# Designing a minibinder against FlgF

FlgF is a rod protein of the bacterial flagellar basal body. The target here came from Ahrensia and may represent a single domain of the protein.

Target sequence: MQDGLTVSLTGQVAMEERLTSLANNVANSRTVGFRATQITFDEVLKSVDDQRISMVSKGDEIISDRAGGLEKTGNTLDLAISGDAWFQVRSNGVNVMTRDGRFKVDDQGALVTLGGDAVLDGGGAPIQINIAAGEIDIAGDGVISQNGNIVGGVGLFSFEPGIDFERYGPSGFRANATTEPLVDQSKAGVMQGYVEQSNVNPIQEITRLITVQRSFEQSVALSEQSDQSLQQLIRSFGR

The site was largely helical and drew on two stretches of the target, Ser8 to Arg30 and Pro202 to Val220. A 79-residue minibinder lay against it with two helices.

Starting binder: MFKVMARILRALMDLLDDDDDDYIEIYEAALEQFKKQYKMLKRYFKNNDDDEDDDDEEELEEALIEFERKLRRRRRRRQ

Modelled complex:
Amino acid sequence: MQDGLTVSLTGQVAMEERLTSLANNVANSRTVGFRATQITFDEVLKSVDDQRISMVSKGDEIISDRAGGLEKTGNTLDLAISGDAWFQVRSNGVNVMTRDGRFKVDDQGALVTLGGDAVLDGGGAPIQINIAAGEIDIAGDGVISQNGNIVGGVGLFSFEPGIDFERYGPSGFRANATTEPLVDQSKAGVMQGYVEQSNVNPIQEITRLITVQRSFEQSVALSEQSDQSLQQLIRSFGR
Amino acid sequence: MFKVMARILRALMDLLDDDDDDYIEIYEAALEQFKKQYKMLKRYFKNNDDDEDDDDEEELEEALIEFERKLRRRRRRRQ
Repeated sequence: MQDGLTVSLTGQVAMEERLTSLANNVANSRTVGFRATQITFDEVLKSVDDQRISMVSKGDEIISDRAGGLEKTGNTLDLAISGDAWFQVRSNGVNVMTRDGRFKVDDQGALVTLGGDAVLDGGGAPIQINIAAGEIDIAGDGVISQNGNIVGGVGLFSFEPGIDFERYGPSGFRANATTEPLVDQSKAGVMQGYVEQSNVNPIQEITRLITVQRSFEQSVALSEQSDQSLQQLIRSFGR
Repeated sequence: MFKVMARILRALMDLLDDDDDDYIEIYEAALEQFKKQYKMLKRYFKNNDDDEDDDDEEELEEALIEFERKLRRRRRRRQ
């Protein structure tokens, strides 16, 4: 009849959004530089039949600020950031913040991501590497040298994704008004030969998934019970 | 909702392919919970056949079958 209470419909919408967040996290548990999405949940109190009923509604999506584990790869152009900072790259005219520091040098000598997006220095400019020069050394402050000669520097930026974050590519975010060159260089450093793994724990995500589904199952069972009780009451009054 | 459930099952199958058999029990628990949720949703939405995408429901059924087959193969290897 009536599809139960408004609680049942609201529960389905909240459930689908929780499952979508979990699905994205699980799918990216092995994506370098990925930061998990978390959903905050707000309790909404409504008065129904002179009683206050607590309803769970979708809260804001936020990005986990926990860093992923560092994995040593030994590749000279694999970089990880220690501390609270971000790389900035330019992809098709869009500035993108990322923790994925897997870089390479293209045919033109530009430092680029694996997808060919230009890696930016602290001034927001692309970085040029001498293809013919020797091994590339990257210092903790991001300064790039070849055979003892400084050729540029990998930019480190402060950035807050916020609740209006926009994901870009596998593990990045579109830059926003909070994107600034890192002011306090002691707050972060670059580690050459490392990558930051995803901060997703897949076993924890599966456990959370099971919990979310059980909670929804209980919500549907309660809605069906309430509908049956209401129909019985209506039949009693109709007499 | 069927489409989202199918996405999750496929992501779980990808994790299972790369994971050690030591965690097979939690994948089995997730499968059983998805089966329960599927049955519950089918009953719940019987009166809205026009509002359900039959392709999404078929995709979810295929994912459930495939996931269960993968788990059975993993269980046989461990034994």

Nothing was made or tested, so all structures and binding effects are computed predictions. A script chose the mutations, and each candidate was built on and compared with the reference, the best design up to that point. Mutated residues belong to the binder, and their contact partners to the target.

## Contacts along both helices

The first candidate had tyrosine in place of Phe34 and phenylalanine in place of Leu41. In the second helix, Phe34 had touched target Leu209 and Gln213, and Leu41 had touched Phe216. The pair was predicted to rank below the reference. No reliable binding pose emerged, and either larger side chain may have crowded the interface.

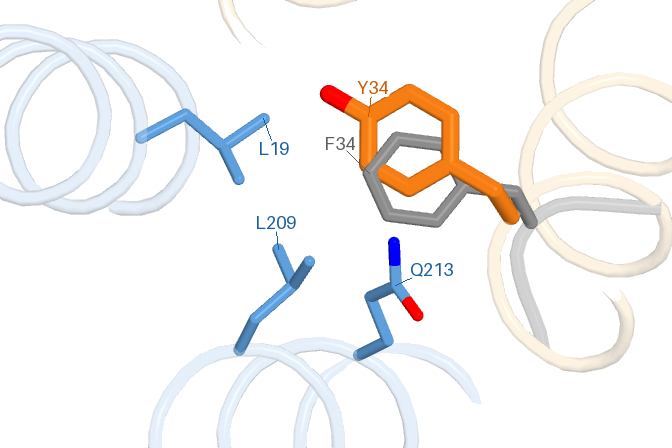
Tyrosine in place of Phe34 near Leu19, Leu209 and Gln213, with the old side chain gray, the new one orange and target residues blue. Each close-up shows one of several predicted models, with close polar atoms joined by dashes; the text counts only contacts that most of the models share.

Next came isoleucine in place of Val4, a first-helix residue resting on target Glu16 and Leu19. Modelled binding appeared unaffected, and the reference stayed. Isoleucine kept both partners, so its extra carbon apparently added little.

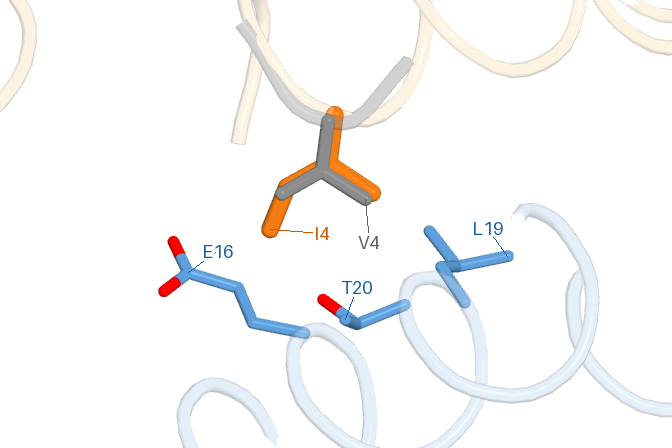
Isoleucine in place of Val4, with target Glu16, Leu19 and Thr20.

Tyr44, in the second helix, had hydrogen-bonded to target Ser8 and packed against Val220. With methionine in its place, binding was expected to strengthen, and this became the reference. Methionine retained only the Val220 contact, suggesting that nonpolar packing mattered more than the hydrogen bond.

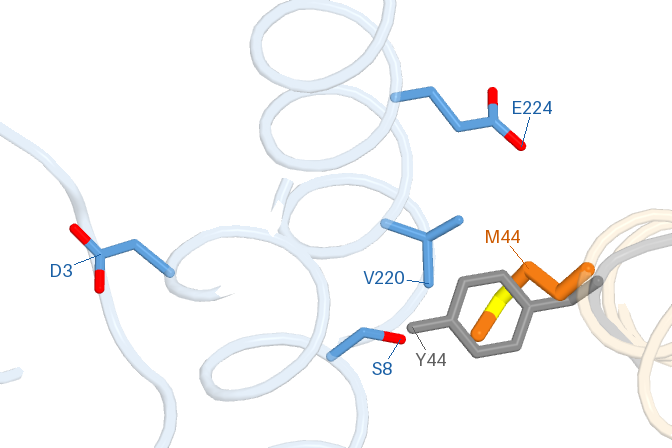
Methionine in place of Tyr44, with target Asp3, Ser8, Val220 and Glu224.

Ala30 sat in the second helix against target Ile210. With glutamine in its place, predicted binding strength shrank. Glutamine reached Ile206 and Leu209 and hydrogen-bonded to Gln213, but fitting a long polar side chain among nonpolar ones probably cost more than it returned.

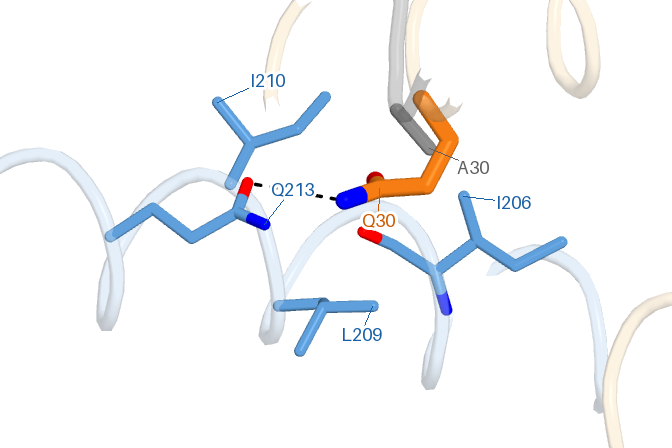
Glutamine in place of Ala30, with target Ile206, Leu209, Ile210 and Gln213.

Another candidate put tyrosine in place of Val4, beside target Glu16 and Leu19. The computed effect on affinity was severely detrimental. The model could not place the binder confidently, perhaps because a ring exceeded the space that had accommodated isoleucine.

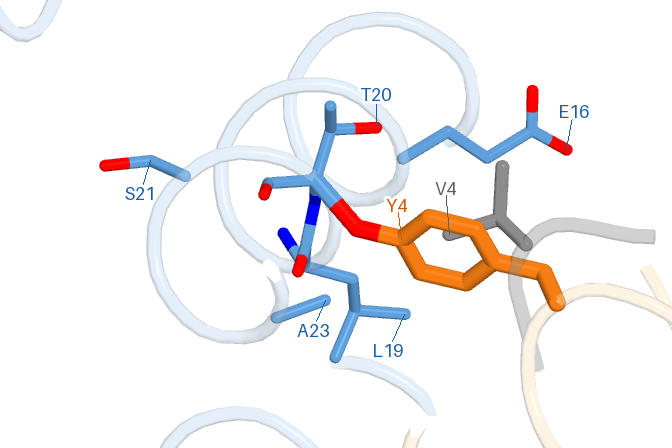
Tyrosine in place of Val4, with target Glu16, Leu19, Thr20, Ser21 and Ala23.

Tryptophan in place of Ala11 came together with lysine in place of Gln33. Ala11, in the first helix, had touched target Val26; Gln33, in the second, had touched Ile210 and Gln213 and hydrogen-bonded to Glu217. The candidate was dropped as a far weaker predicted binder. Its pose was uncertain, and the bulky ring, the new charge or both could have been responsible.

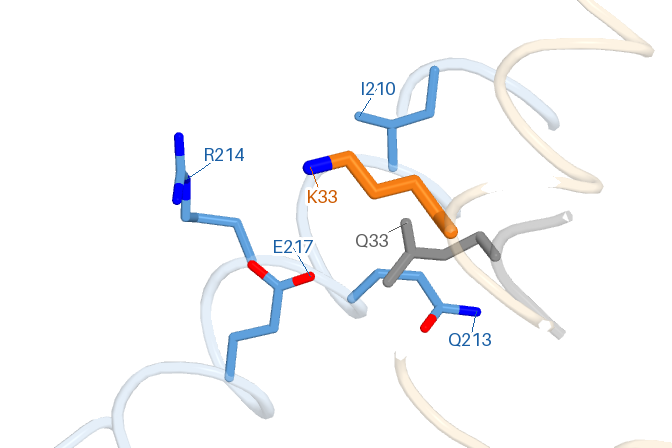
Lysine in place of Gln33, with target Ile210, Gln213, Arg214 and Glu217.

## The binder's N-terminus

Met1, just before the first helix, lay on target Gln12, Met15 and Glu16. With phenylalanine in its place, the binder likely ranked below the reference. No dependable pose was found; a rigid ring may have followed this surface less well than flexible methionine.

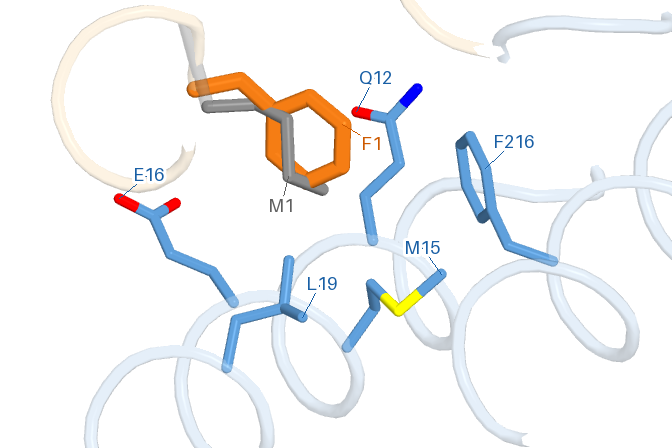
Phenylalanine in place of Met1, with target Gln12, Met15, Glu16, Leu19 and Phe216.

## The nonpolar middle of the site

Arginine was modelled in place of Ala30, the neighbor of target Ile210. It appeared to impair binding greatly. The pose was unresolved, as might be expected from forcing a long, charged group against a nonpolar surface.

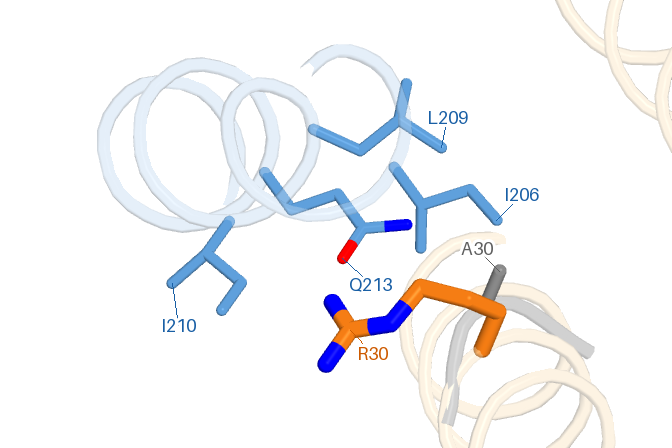
Arginine in place of Ala30, with target Ile206, Leu209, Ile210 and Gln213.

Valine was also tried in place of Ala30, opposite target Ile210. Binding was expected to weaken. That contact survived, while binder Leu12 gained Val26 and binder Leu15 lost Pro202. Since even a nonpolar replacement fared worse, space was probably limiting, though valine also favors helices less than alanine does.

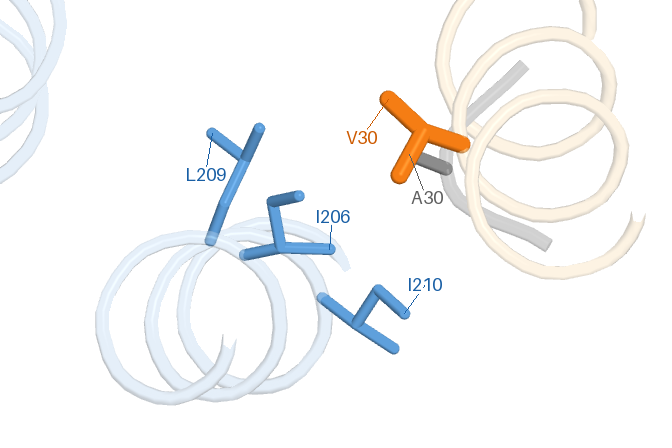
Valine in place of Ala30, with target Ile206, Leu209 and Ile210.

The next candidate combined tyrosine in place of Leu12, a first-helix partner of target Ile206, with leucine in place of Phe34, then touching Gln213. Predicted binding strength grew, and both mutations entered the reference. Tyr12 packed on Val26 and hydrogen-bonded to the Pro202 backbone, while Leu34 settled on Leu209. Binder Ile8 also traded Leu209 for Leu22. The new polar anchor or a better aliphatic fit may have helped, but neither mutation was tested alone.

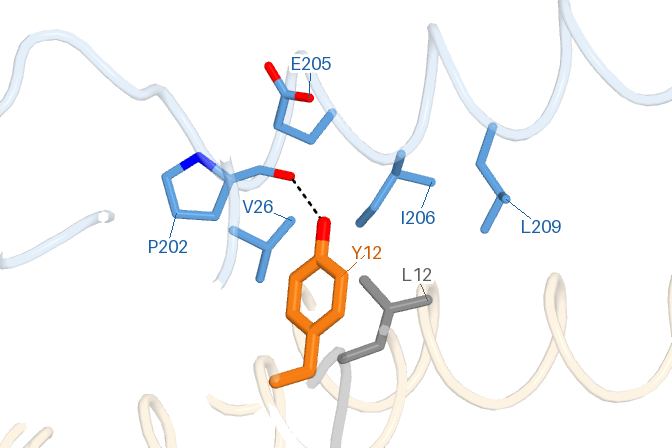
Tyrosine in place of Leu12, with target Val26, Pro202, Glu205, Ile206 and Leu209.

## The face of the first helix

Leucine in place of Ile8 was paired with valine in place of Asp19. Ile8 had packed on target Leu19, Leu22 and Ala23, whereas Asp19, in a loop, only grazed Arg30. The predicted effect on affinity was detrimental. Leu8 exchanged Leu19 for Val26, and Val19 found no stable partner. Losing the Leu19 contact or the negative charge near Arg30 could explain the result.

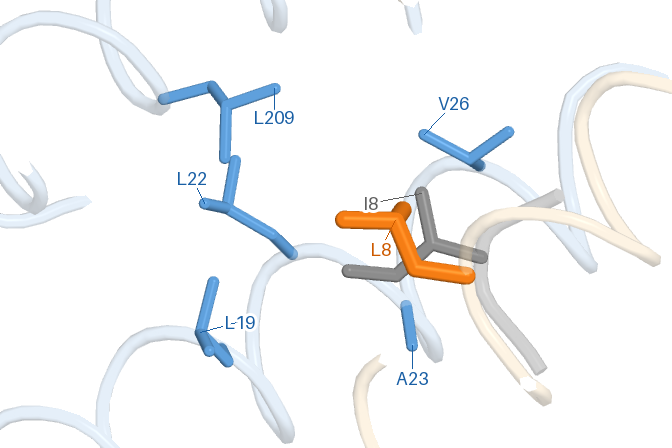
Leucine in place of Ile8, with target Leu19, Leu22, Ala23, Val26 and Leu209.

Lysine was put in place of Ala11, which faced target Val26 and Ala27. This candidate was set aside, with much poorer computed binding. It yielded no trustworthy pose. As with the earlier tryptophan, a large side chain probably could not fit where the helices approached closely.

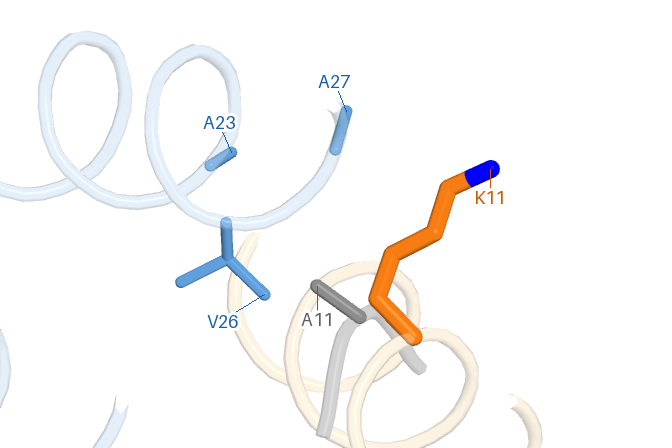
Lysine in place of Ala11, with target Ala23, Val26 and Ala27.

Leu15 lay against target Ser29, Arg30 and Pro202. With tryptophan in its place, the binder was predicted to rank far below the reference. Tryptophan kept all three partners, and binder Asp18 gained a salt bridge to Arg30, while minor contacts shifted elsewhere. The contacts did not explain so large a loss.

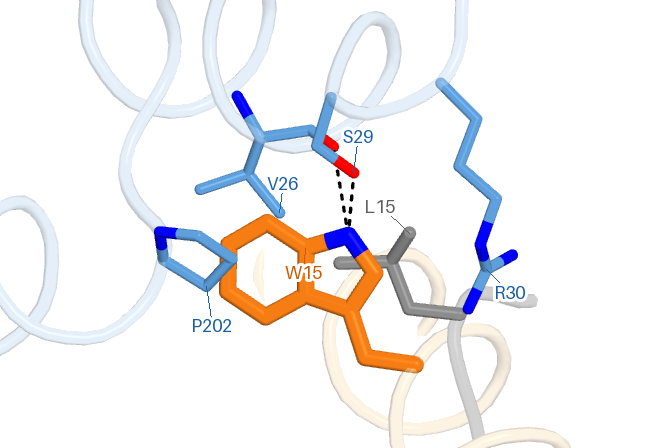
Tryptophan in place of Leu15, with target Val26, Ser29, Arg30 and Pro202.

Methionine in place of Ile8 was modelled with phenylalanine in place of Tyr12. Ile8 had touched target Leu19, Leu22 and Ala23; Tyr12 had touched Val26 and bonded to the Pro202 backbone. Binding appeared badly impaired. No convincing pose remained. Phenylalanine lacks the hydroxyl for that bond, a plausible cost, though methionine may have shared the blame.

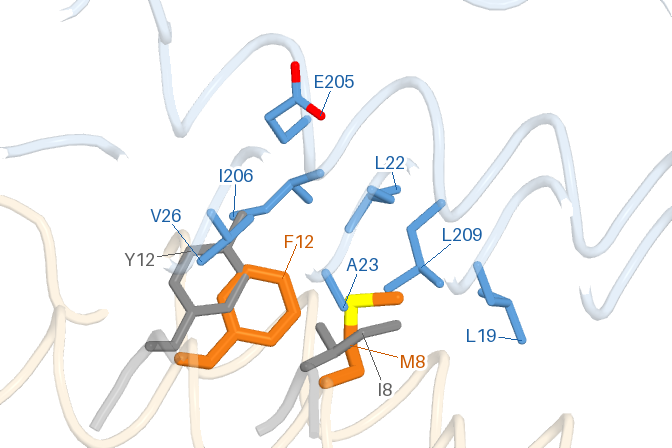
Methionine in place of Ile8 and phenylalanine in place of Tyr12, with target residues including Leu19, Leu22, Val26 and Ile206.

## The two ends of the interface

Glutamine in place of Asp18 accompanied tryptophan in place of Met44. Asp18, in the first helix, had only brushed target Arg30, while Met44 rested on Phe216 and Val220. Binding was expected to strengthen, and the pair was carried into the reference. Gln18 remained marginal, but Trp44 kept both partners and added Ser8 and Gln12. Its broad ring, spanning both stretches of the site, was the likelier contributor, although the mutations were not separated.

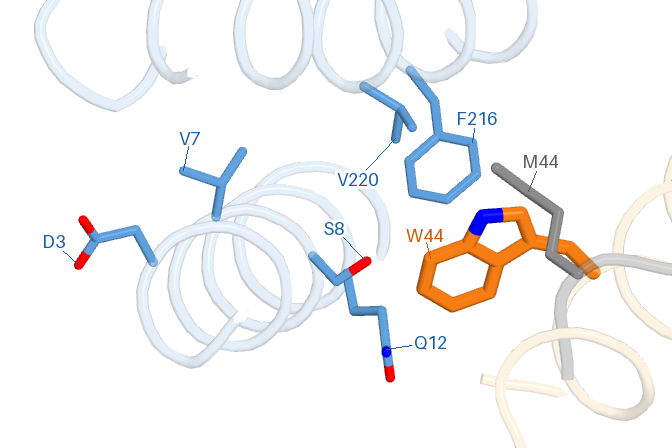
Tryptophan in place of Met44, with target Asp3, Val7, Ser8, Gln12, Phe216 and Val220.

## Contacts around target Ile206 and Leu19

Glutamine in place of Ala30, now against target Ile206, was joined by arginine in place of Gln33, which had touched Leu209 and Ile210 and hydrogen-bonded to Gln213. Predicted binding strength shrank sharply. The binder adopted a different pose, with Gln30 on Ile210 and Arg33 forming a salt bridge to Glu217 close to target Arg214. Repulsion between the arginines may have compounded crowding at position 30.

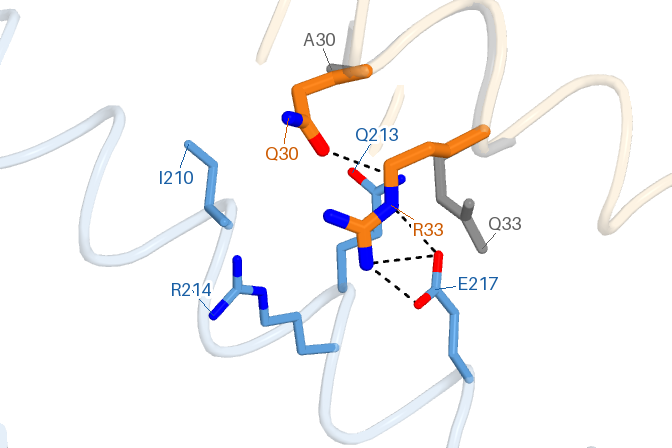
Glutamine in place of Ala30 and arginine in place of Gln33, with the old binder overlaid on the new pose near target Ile210, Gln213, Arg214 and Glu217.

Isoleucine in place of Val4, which touched target Leu19, was combined with glutamine in place of Ala30, beside Ile206. The modelled effect on affinity was strongly detrimental. Both contacts persisted and Ile4 added Glu16, but binder Gln33 and Gln37 lost their hydrogen bonds to Gln213 and the Leu209 backbone. The earlier single mutations pointed to Gln30 as the probable cause.

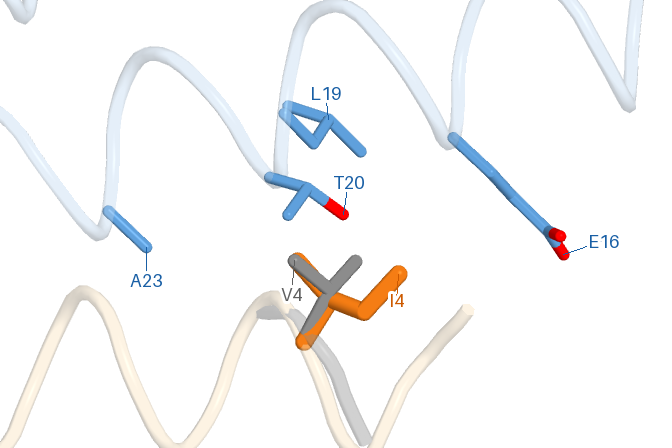
Isoleucine in place of Val4, with target Glu16, Leu19, Thr20 and Ala23.

Methionine was tried alone in place of Ile8, against target Leu19, Leu22 and Ala23. The candidate was dropped for weaker predicted binding. Met8 swapped Leu19 for Leu209, and binder Arg7 lost its hydrogen bond to Asn24. Leucine had also let go of Leu19, suggesting that isoleucine's branching suited this spot.

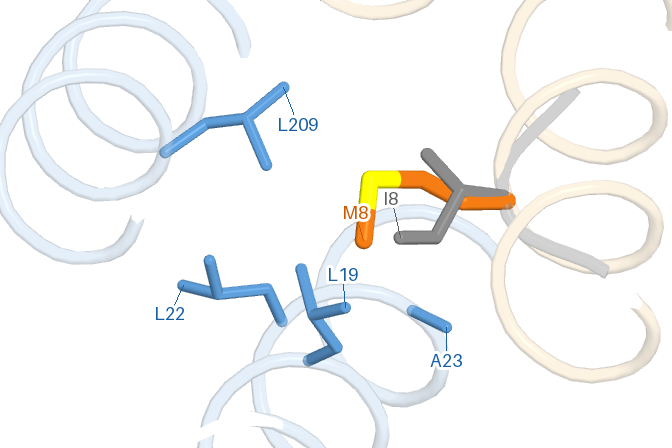
Methionine in place of Ile8, with target Leu19, Leu22, Ala23 and Leu209.

## What the predictions favored

The best design differed from the start by Tyr12, Gln18, Leu34 and Trp44. It was predicted to bind far better, with a confidently modelled interface.

Final binder: MFKVMARILRAYMDLLDQDDDDYIEIYEAALEQLKKQYKMLKRWFKNNDDDEDDDDEEELEEALIEFERKLRRRRRRRQ

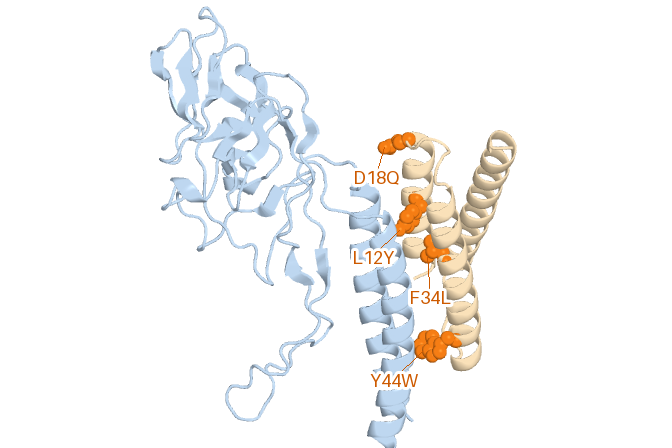
The final complex, with the target pale blue, the binder pale orange and side chains changed from the start as orange spheres.

The predictions favored a close-fitting nonpolar core: binder Met1, Val4 and Ile8 around target Leu19, Leu15 on Pro202, Leu34 on Leu209, and Leu41 on Met15 and Phe216. Isoleucine was also tolerated at binder position 4. Alanine was preferred at 11, facing target Val26 and Ala27, and at 30, facing Ile206.

Large rings were favored at two binder positions, each introduced alongside another mutation: tyrosine at 12, bonding to the target Pro202 backbone, and tryptophan at 44, covering Ser8, Gln12, Phe216 and Val220. Binder Arg7, Gln33 and Gln37 supplied hydrogen bonds to target Asn24, Gln213 and the Leu209 backbone, respectively.

The models argued against enlarging either alanine, placing rings at binder positions 1, 4 or 15, or replacing Ile8. Positive charge at 33 was also suspect, though only tested in pairs. Added salt bridges and hydrogen bonds did not by themselves improve predicted binding; fit to the available space appeared to matter more.